Scientist: The target is bacterial large ribosomal subunit protein uL18: MKVLLRSKRSRAKTKGSASRPRLSVFRSNRFVYTQIIDDEKGVTLVSANEKELKLEGKAVEKAKELGLLIAKKAKAAKISAIVFDRGSYKYHGRVKQIAEGAREGGLKF

The starting nanobody, numbered sequentially, is: QLQLVESGGGLVQAGGSMRLSCAASRNIEDTRVGWHRQAPGKQRELVAKILLSSPTYADSVKGRFTISRDNTKNTVYLQMNSLKVEDTAVYYCAAVDDAVNRLYWGQGTQVTVSS

Predicted structure:
Amino acid sequence: MKVLLRSKRSRAKTKGSASRPRLSVFRSNRFVYTQIIDDEKGVTLVSANEKELKLEGKAVEKAKELGLLIAKKAKAAKISAIVFDRGSYKYHGRVKQIAEGAREGGLKF
Amino acid sequence: QLQLVESGGGLVQAGGSMRLSCAASRNIEDTRVGWHRQAPGKQRELVAKILLSSPTYADSVKGRFTISRDNTKNTVYLQMNSLKVEDTAVYYCAAVDDAVNRLYWGQGTQVTVSS
Repeated sequence: MKVLLRSKRSRAKTKGSASRPRLSVFRSNRFVYTQIIDDEKGVTLVSANEKELKLEGKAVEKAKELGLLIAKKAKAAKISAIVFDRGSYKYHGRVKQIAEGAREGGLKF
Repeated sequence: QLQLVESGGGLVQAGGSMRLSCAASRNIEDTRVGWHRQAPGKQRELVAKILLSSPTYADSVKGRFTISRDNTKNTVYLQMNSLKVEDTAVYYCAAVDDAVNRLYWGQGTQVTVSS
């Protein structure tokens, strides 16, 4: 319930489109998952998860690498601009590092 | 299959500099690449990695080592400055082939830092 309420508050203002899709972050106990979504069509355009991170590192370095990875996939799919959706999470720590990695990888937001 | 060949290792005095090279058998422009090292009796550890143009470094080498990539030569470099005896290790180049999500390693190059 609490997670849903926070998520609804954030998502109520965050929507993506084909020209500027939504970069969404999902965190579970086991993994972190990112996806870029066209909310108008209801489809995921690209996605990346922590299991794809083959190079070692601390959790913060992995979060930054995940952000860089989703940006790389976005570039291959000809996506350059996105709307960042932090969901129910605060913008700090690993979520912030994912966003910073995505910006460093060339995504505009 | 991606092949990686390291070169540039050898003996250097503490405080010195050395540049390692890693030649890839094919284009690595969009490839996740990194350098790892393994000192005697220790586990292999990350030294530096770069996905696109954004490098990340282990704390022990920040400010002293620089990772870079020359896409025209399909080569990854590790510039090592202010070398310490603790930097003595076999250094390995690594790259991830995203098409098959597979990690490839080079054979390693020995770096020995003498006091």

Colleague: All structures and binding effects here are computed, not measured.

Scientist: The first round changes binder D to W at position 30, where the aspartate touches target K72. Is predicted binding better, or not?

Colleague: Not better; about unchanged, so the starting design remains the incumbent. Tryptophan keeps the backbone hydrogen bond to target K72 and adds target L68, K75 and G105. Binder R32 loses its salt bridge to target E65, perhaps offsetting that gain.

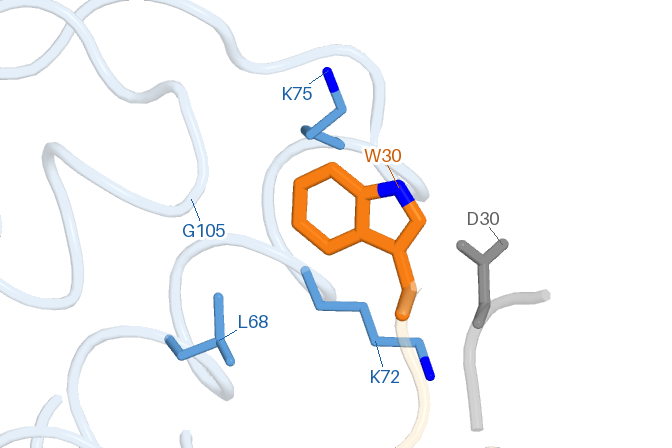
D to W at position 30 beside target L68, K72, K75 and G105, with the old side chain gray, the new orange and target residues blue. Here and below, any dashes link polar atoms that lie close in one sampled model; the discussion ignores those that don't recur across predictions.

Scientist: Next come binder Y to E at position 57 and L to R at 103. The tyrosine grazes target E61, and the leucine rests against target K54. How does this variant fare against the incumbent?

Colleague: It is predicted to fare worse. No reliable binding pose emerges, and neither substitution can be blamed alone.

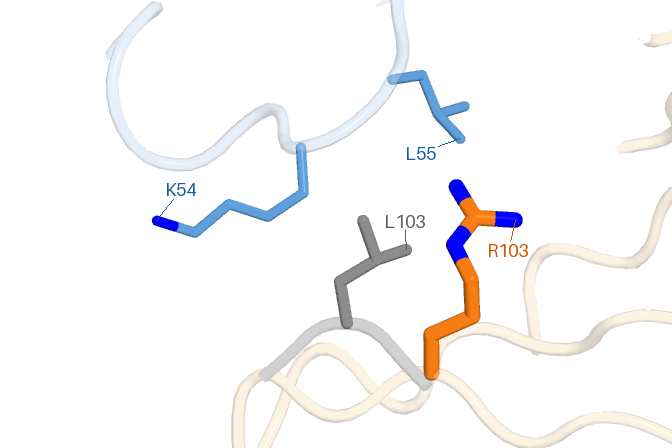
L to R at position 103, with target K54 and L55.

Scientist: Take binder A to S at position 94, which skims target L55, and L to H at 103, against target K54. Is predicted affinity enhanced?

Colleague: No, diminished. The binder's placement is too uncertain for contacts to explain why.

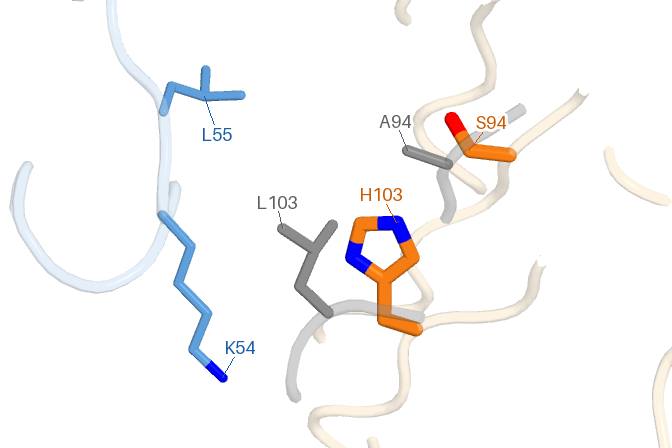
A to S at position 94 and L to H at 103, with target K54 and L55.

Scientist: Binder V33 only brushes target L55. Is the effect of V to T at position 33 on modelled affinity positive, negative or null?

Colleague: Positive, and this becomes the incumbent. Threonine touches target L55 just as lightly, but binder P55 gains a backbone hydrogen bond to target K64, so the benefit may be indirect.

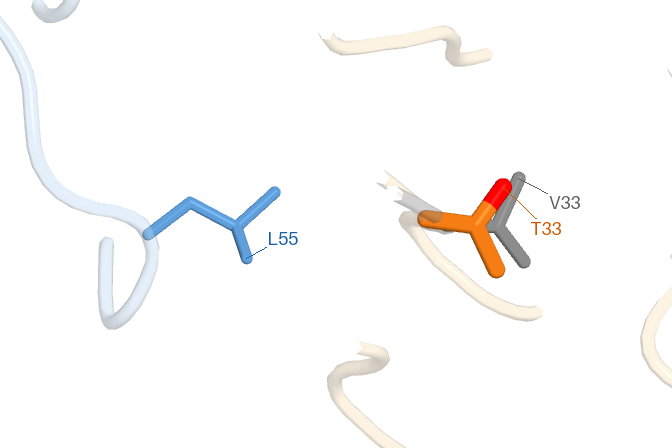
V to T at position 33, with target L55.

Scientist: Binder N101 grazes target E52 and K54. Is predicted binding better after N to Q at position 101?

Colleague: About the same, so asparagine stays. The longer glutamine lies against both residues, and binder R32 reaches target L53, but binder L46 leaves target E56. These changes may cancel.

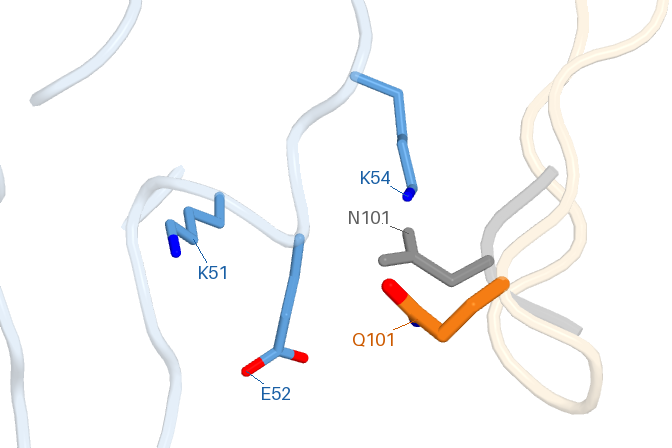
N to Q at position 101, with target K51, E52 and K54.

Scientist: Binder R32 hydrogen-bonds to target E52's backbone, pairs with E65 and touches L69. Binder L52 contacts target K72 and G105. How does R to P at position 32 with L to M at 52 fare?

Colleague: Far worse in the prediction, with no dependable pose. Proline cannot make arginine's polar contacts and may distort the loop, though methionine could contribute too.

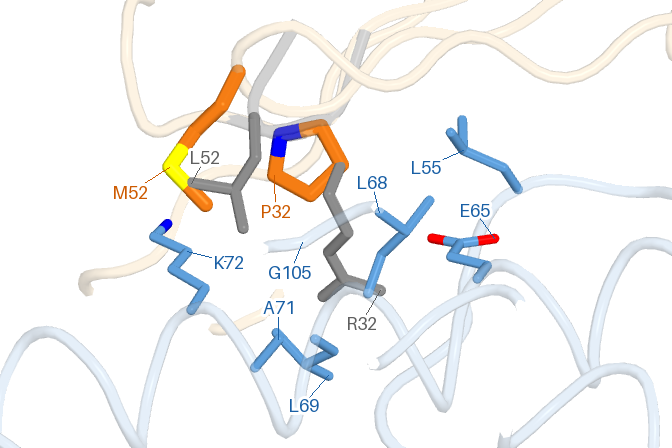
R to P at position 32 and L to M at 52, overlaid on the earlier pose near target E65, L69, K72 and G105.

Scientist: Binder S54 sits against target L68. Does S to Y at position 54 enhance predicted affinity?

Colleague: No, it diminishes it. Tyrosine touches target L68 and E104, hydrogen-bonding to the latter's backbone, but binder P55 loses its bond to target K64. Accommodating the ring may shift CDR2.

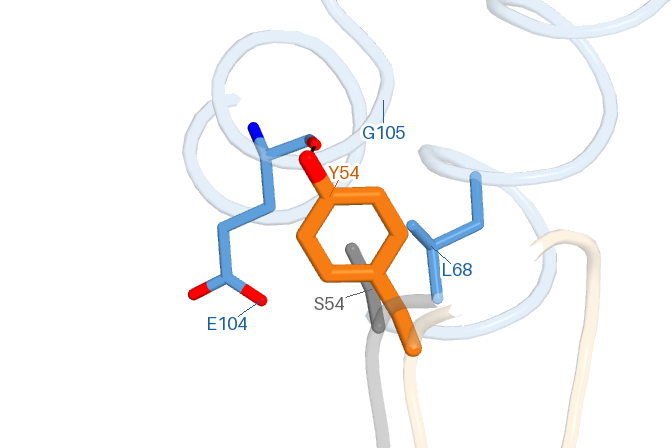
S to Y at position 54, with target L68, E104 and G105.

Scientist: This round pairs binder L to R at position 51, which contacts target L68 and L69, with S to L at 54, beside target L68. Is the predicted effect positive, negative or null?

Colleague: Strongly negative, without a credible pose. Putting a charge against two leucines is a plausible cause, but it isn't isolated.

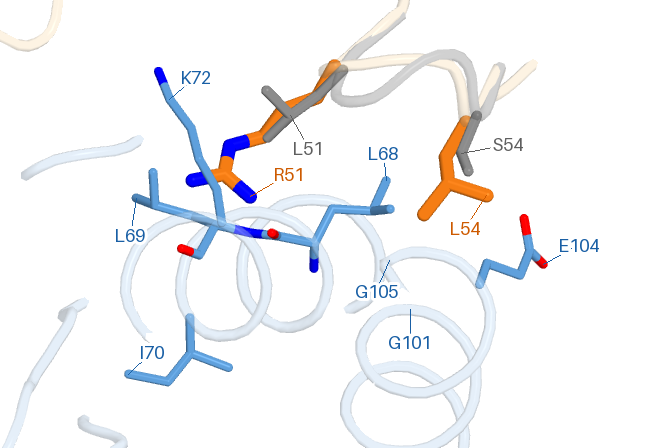
L to R at position 51 and S to L at 54, overlaid on the earlier pose near target L68, L69, K72 and E104.

Scientist: Binder T56 touches target E61, and binder L103 target K54. Is predicted binding better after T to Q at position 56 and L to N at 103?

Colleague: No, it's far worse, and the pose is unresolved. Lost leucine packing or crowding by glutamine could be responsible.

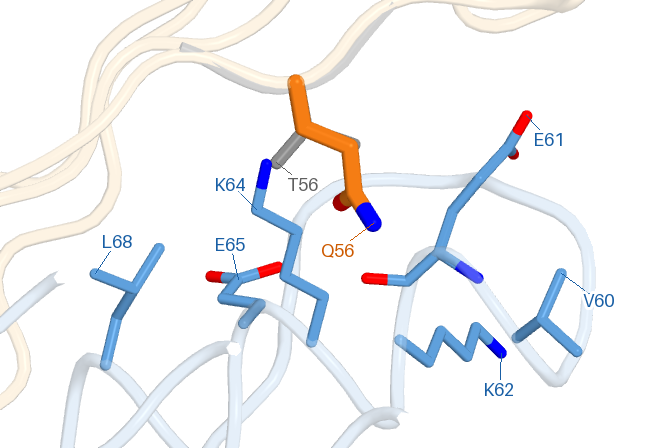
T to Q at position 56, overlaid on the earlier pose near target E61, K64 and E65.

Scientist: Now binder R to Q at position 32 and S to Y at 54. The arginine engages target E52, E65 and L69, the serine target L68. How does the pair fare?

Colleague: It is predicted to fare far better and becomes the incumbent. Glutamine gives up the salt bridge but hydrogen-bonds to the backbones of target E52 and K54 and touches L53. Tyrosine lies on target K64 and L68, while binder K49 gains a salt bridge to target E61. Since the tyrosine alone hurts, glutamine appears decisive, probably because its amide suits the target loop's backbone.

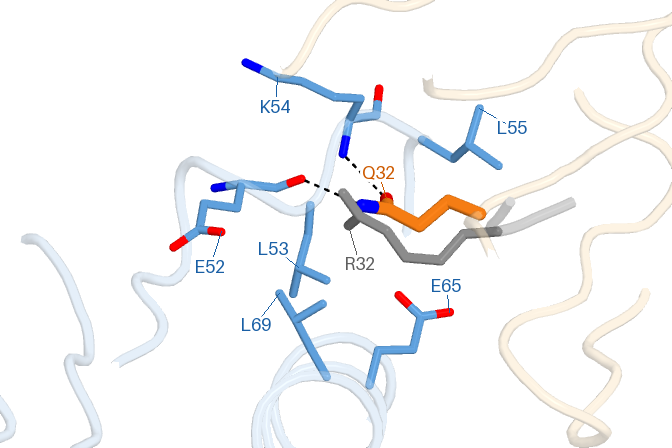
R to Q at position 32, with target E52, L53, K54 and E65.

Scientist: Binder T31 skims target K72, and binder N101 now rests on target E52. Does T to V at position 31 with N to R at 101 enhance modelled affinity?

Colleague: No, it is greatly diminished. Valine makes no lasting contact, and arginine only grazes target K54. Binder Q32 trades both backbone bonds for a hydrogen bond to target E65, which may explain the drop.

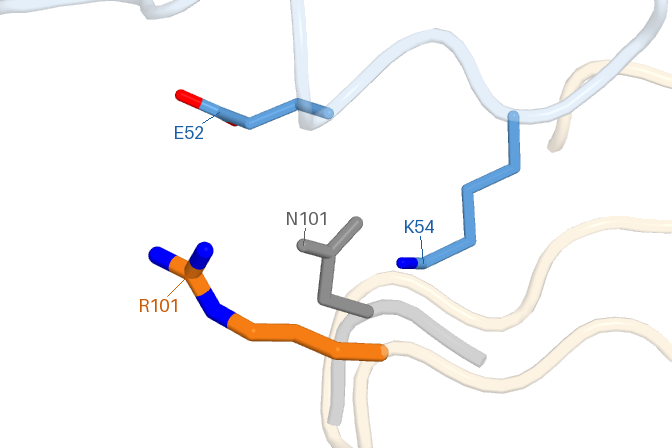
N to R at position 101, with target E52 and K54.

Scientist: Consider binder L to V at position 51, now against target E65 and L68, with N to K at 101, against target E52. Is the expected effect positive, negative or null?

Colleague: Essentially null, so the incumbent stands. Valine keeps only target E65, and lysine brushes target K54. New contacts, including binder L52 with target L69, may compensate.

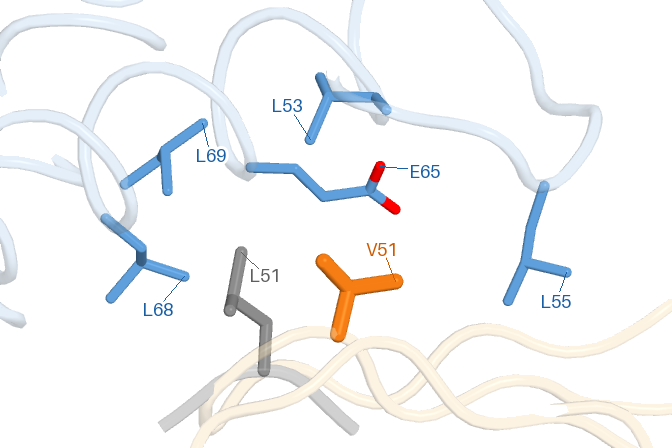
L to V at position 51, with target E65, L68 and L69.

Scientist: Binder Q32 holds the backbones of target E52 and K54. Is predicted binding better after Q to L at position 32, or not?

Colleague: It's worse. Leucine nestles against target L53 and L55, but its side chain cannot hydrogen-bond, suggesting that packing doesn't replace those bonds.

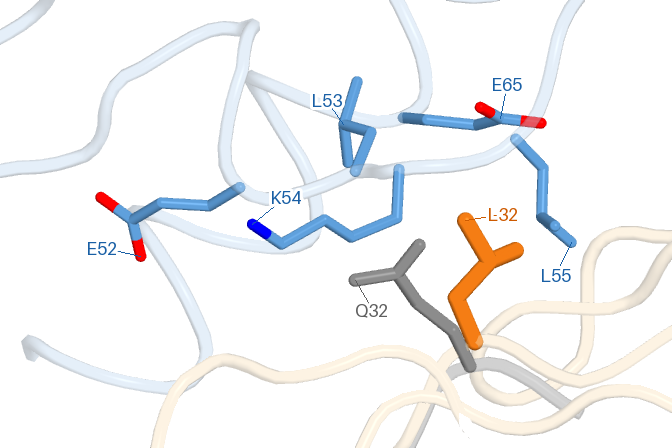
Q to L at position 32, with target E52, L53, K54 and L55.

Scientist: Binder E29 lightly touches target K72, and binder L103 covers target K54 and L55. How does E to R at position 29 with L to K at 103 fare?

Colleague: Far worse, by prediction. Arginine stays marginal, while lysine keeps both contacts and bonds to target K54's backbone. However, binder K49 loses its salt bridge to target E61. Extra positive charge near target lysines may also be unfavorable.

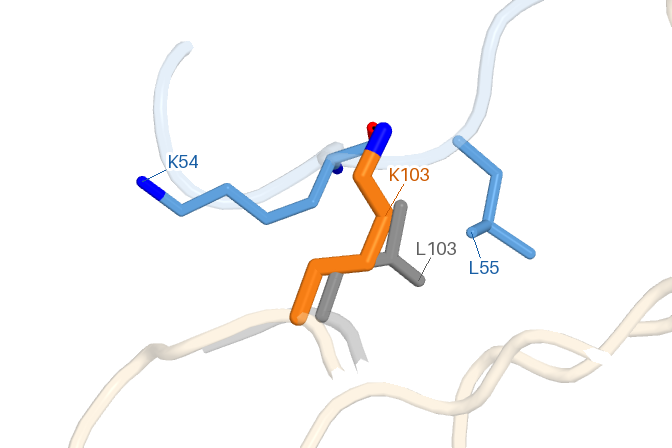
L to K at position 103, with target K54 and L55.

Scientist: Does binder L to I at position 103 alone, at that same contact with target K54 and L55, enhance predicted affinity?

Colleague: No, it is diminished. Isoleucine retains both contacts, but binder Q32 loses its bond to target E52, and binder L51 leaves target L68. Branching nearer the backbone may nudge the interface.

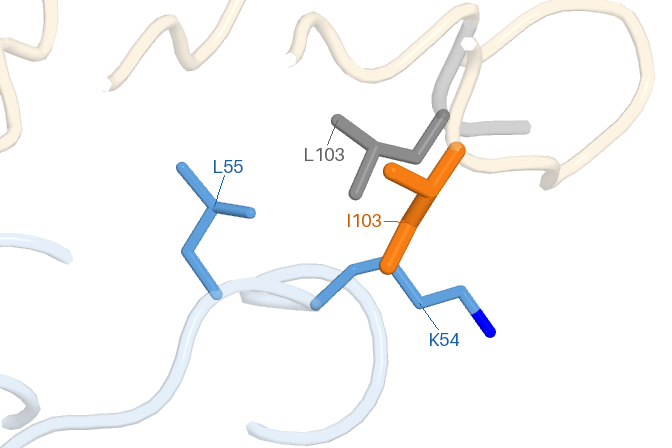
L to I at position 103, with target K54 and L55.

Scientist: Next are binder D to W at position 30, beside target K72, and L to R at 51, on target E65 and L68. Is the computed effect positive, negative or null?

Colleague: Strongly negative, with no trustworthy pose. Tryptophan alone is neutral in the starting design, so suspicion falls on arginine beside the target's leucines.

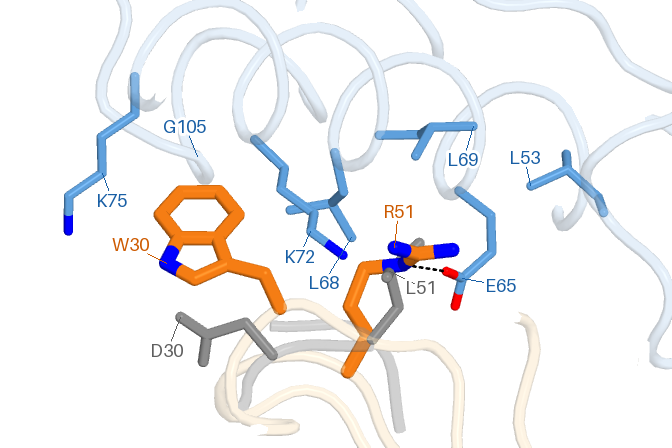
D to W at position 30 and L to R at 51, with target E65, L68, L69 and K72.

Scientist: Binder I28 and P55 have no consistent target contact. Is predicted binding better after I to V at position 28 and P to A at 55?

Colleague: Better, yes, and both are kept. Valine just grazes target K72, and alanine makes no stable contact. Binder H36 gains a hydrogen bond to target E56, and binder Y54 reaches target E65. The loops may settle differently, though neither substitution earns individual credit.

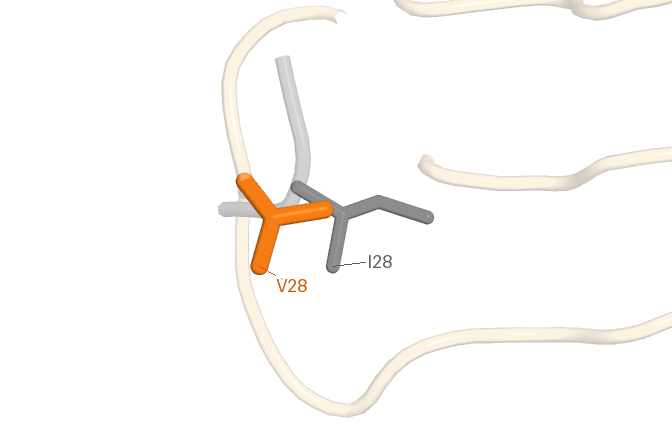
I to V at position 28, with no target residue close enough to draw.

Scientist: Which design is best overall?

Colleague: The one carrying V28, Q32, T33, Y54 and A55, predicted to bind far better than the start, with a confidently modelled interface: QLQLVESGGGLVQAGGSMRLSCAASRNVEDTQTGWHRQAPGKQRELVAKILLSYATYADSVKGRFTISRDNTKNTVYLQMNSLKVEDTAVYYCAAVDDAVNRLYWGQGTQVTVSS

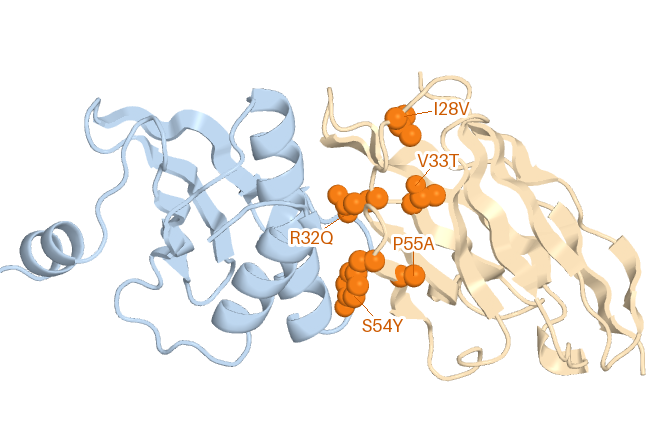
The final complex, with the target pale blue, the binder pale orange and side chains differing from the start as orange spheres.

Scientist: What does this target want from a binder?

Colleague: Along the target's E52 to E56 stretch, the predictions favor a neutral amide at binder position 32 for backbone hydrogen bonds, and leucine at binder 103 against target K54 and L55. On the neighboring helix, they favor nonpolar binder residues at 51 and 52 over target L68, with tyrosine at binder 54 only when Q32 accompanies it. Binder K49 pairs with target E61 and E65, and binder D98 with target K72, though no substitution tests either.

They disfavor leucine at binder 32 and isoleucine at 103. With less certainty, because the evidence comes from paired substitutions, they also disfavor proline at 32, arginine at 51 or 101, and polar or charged side chains at 103.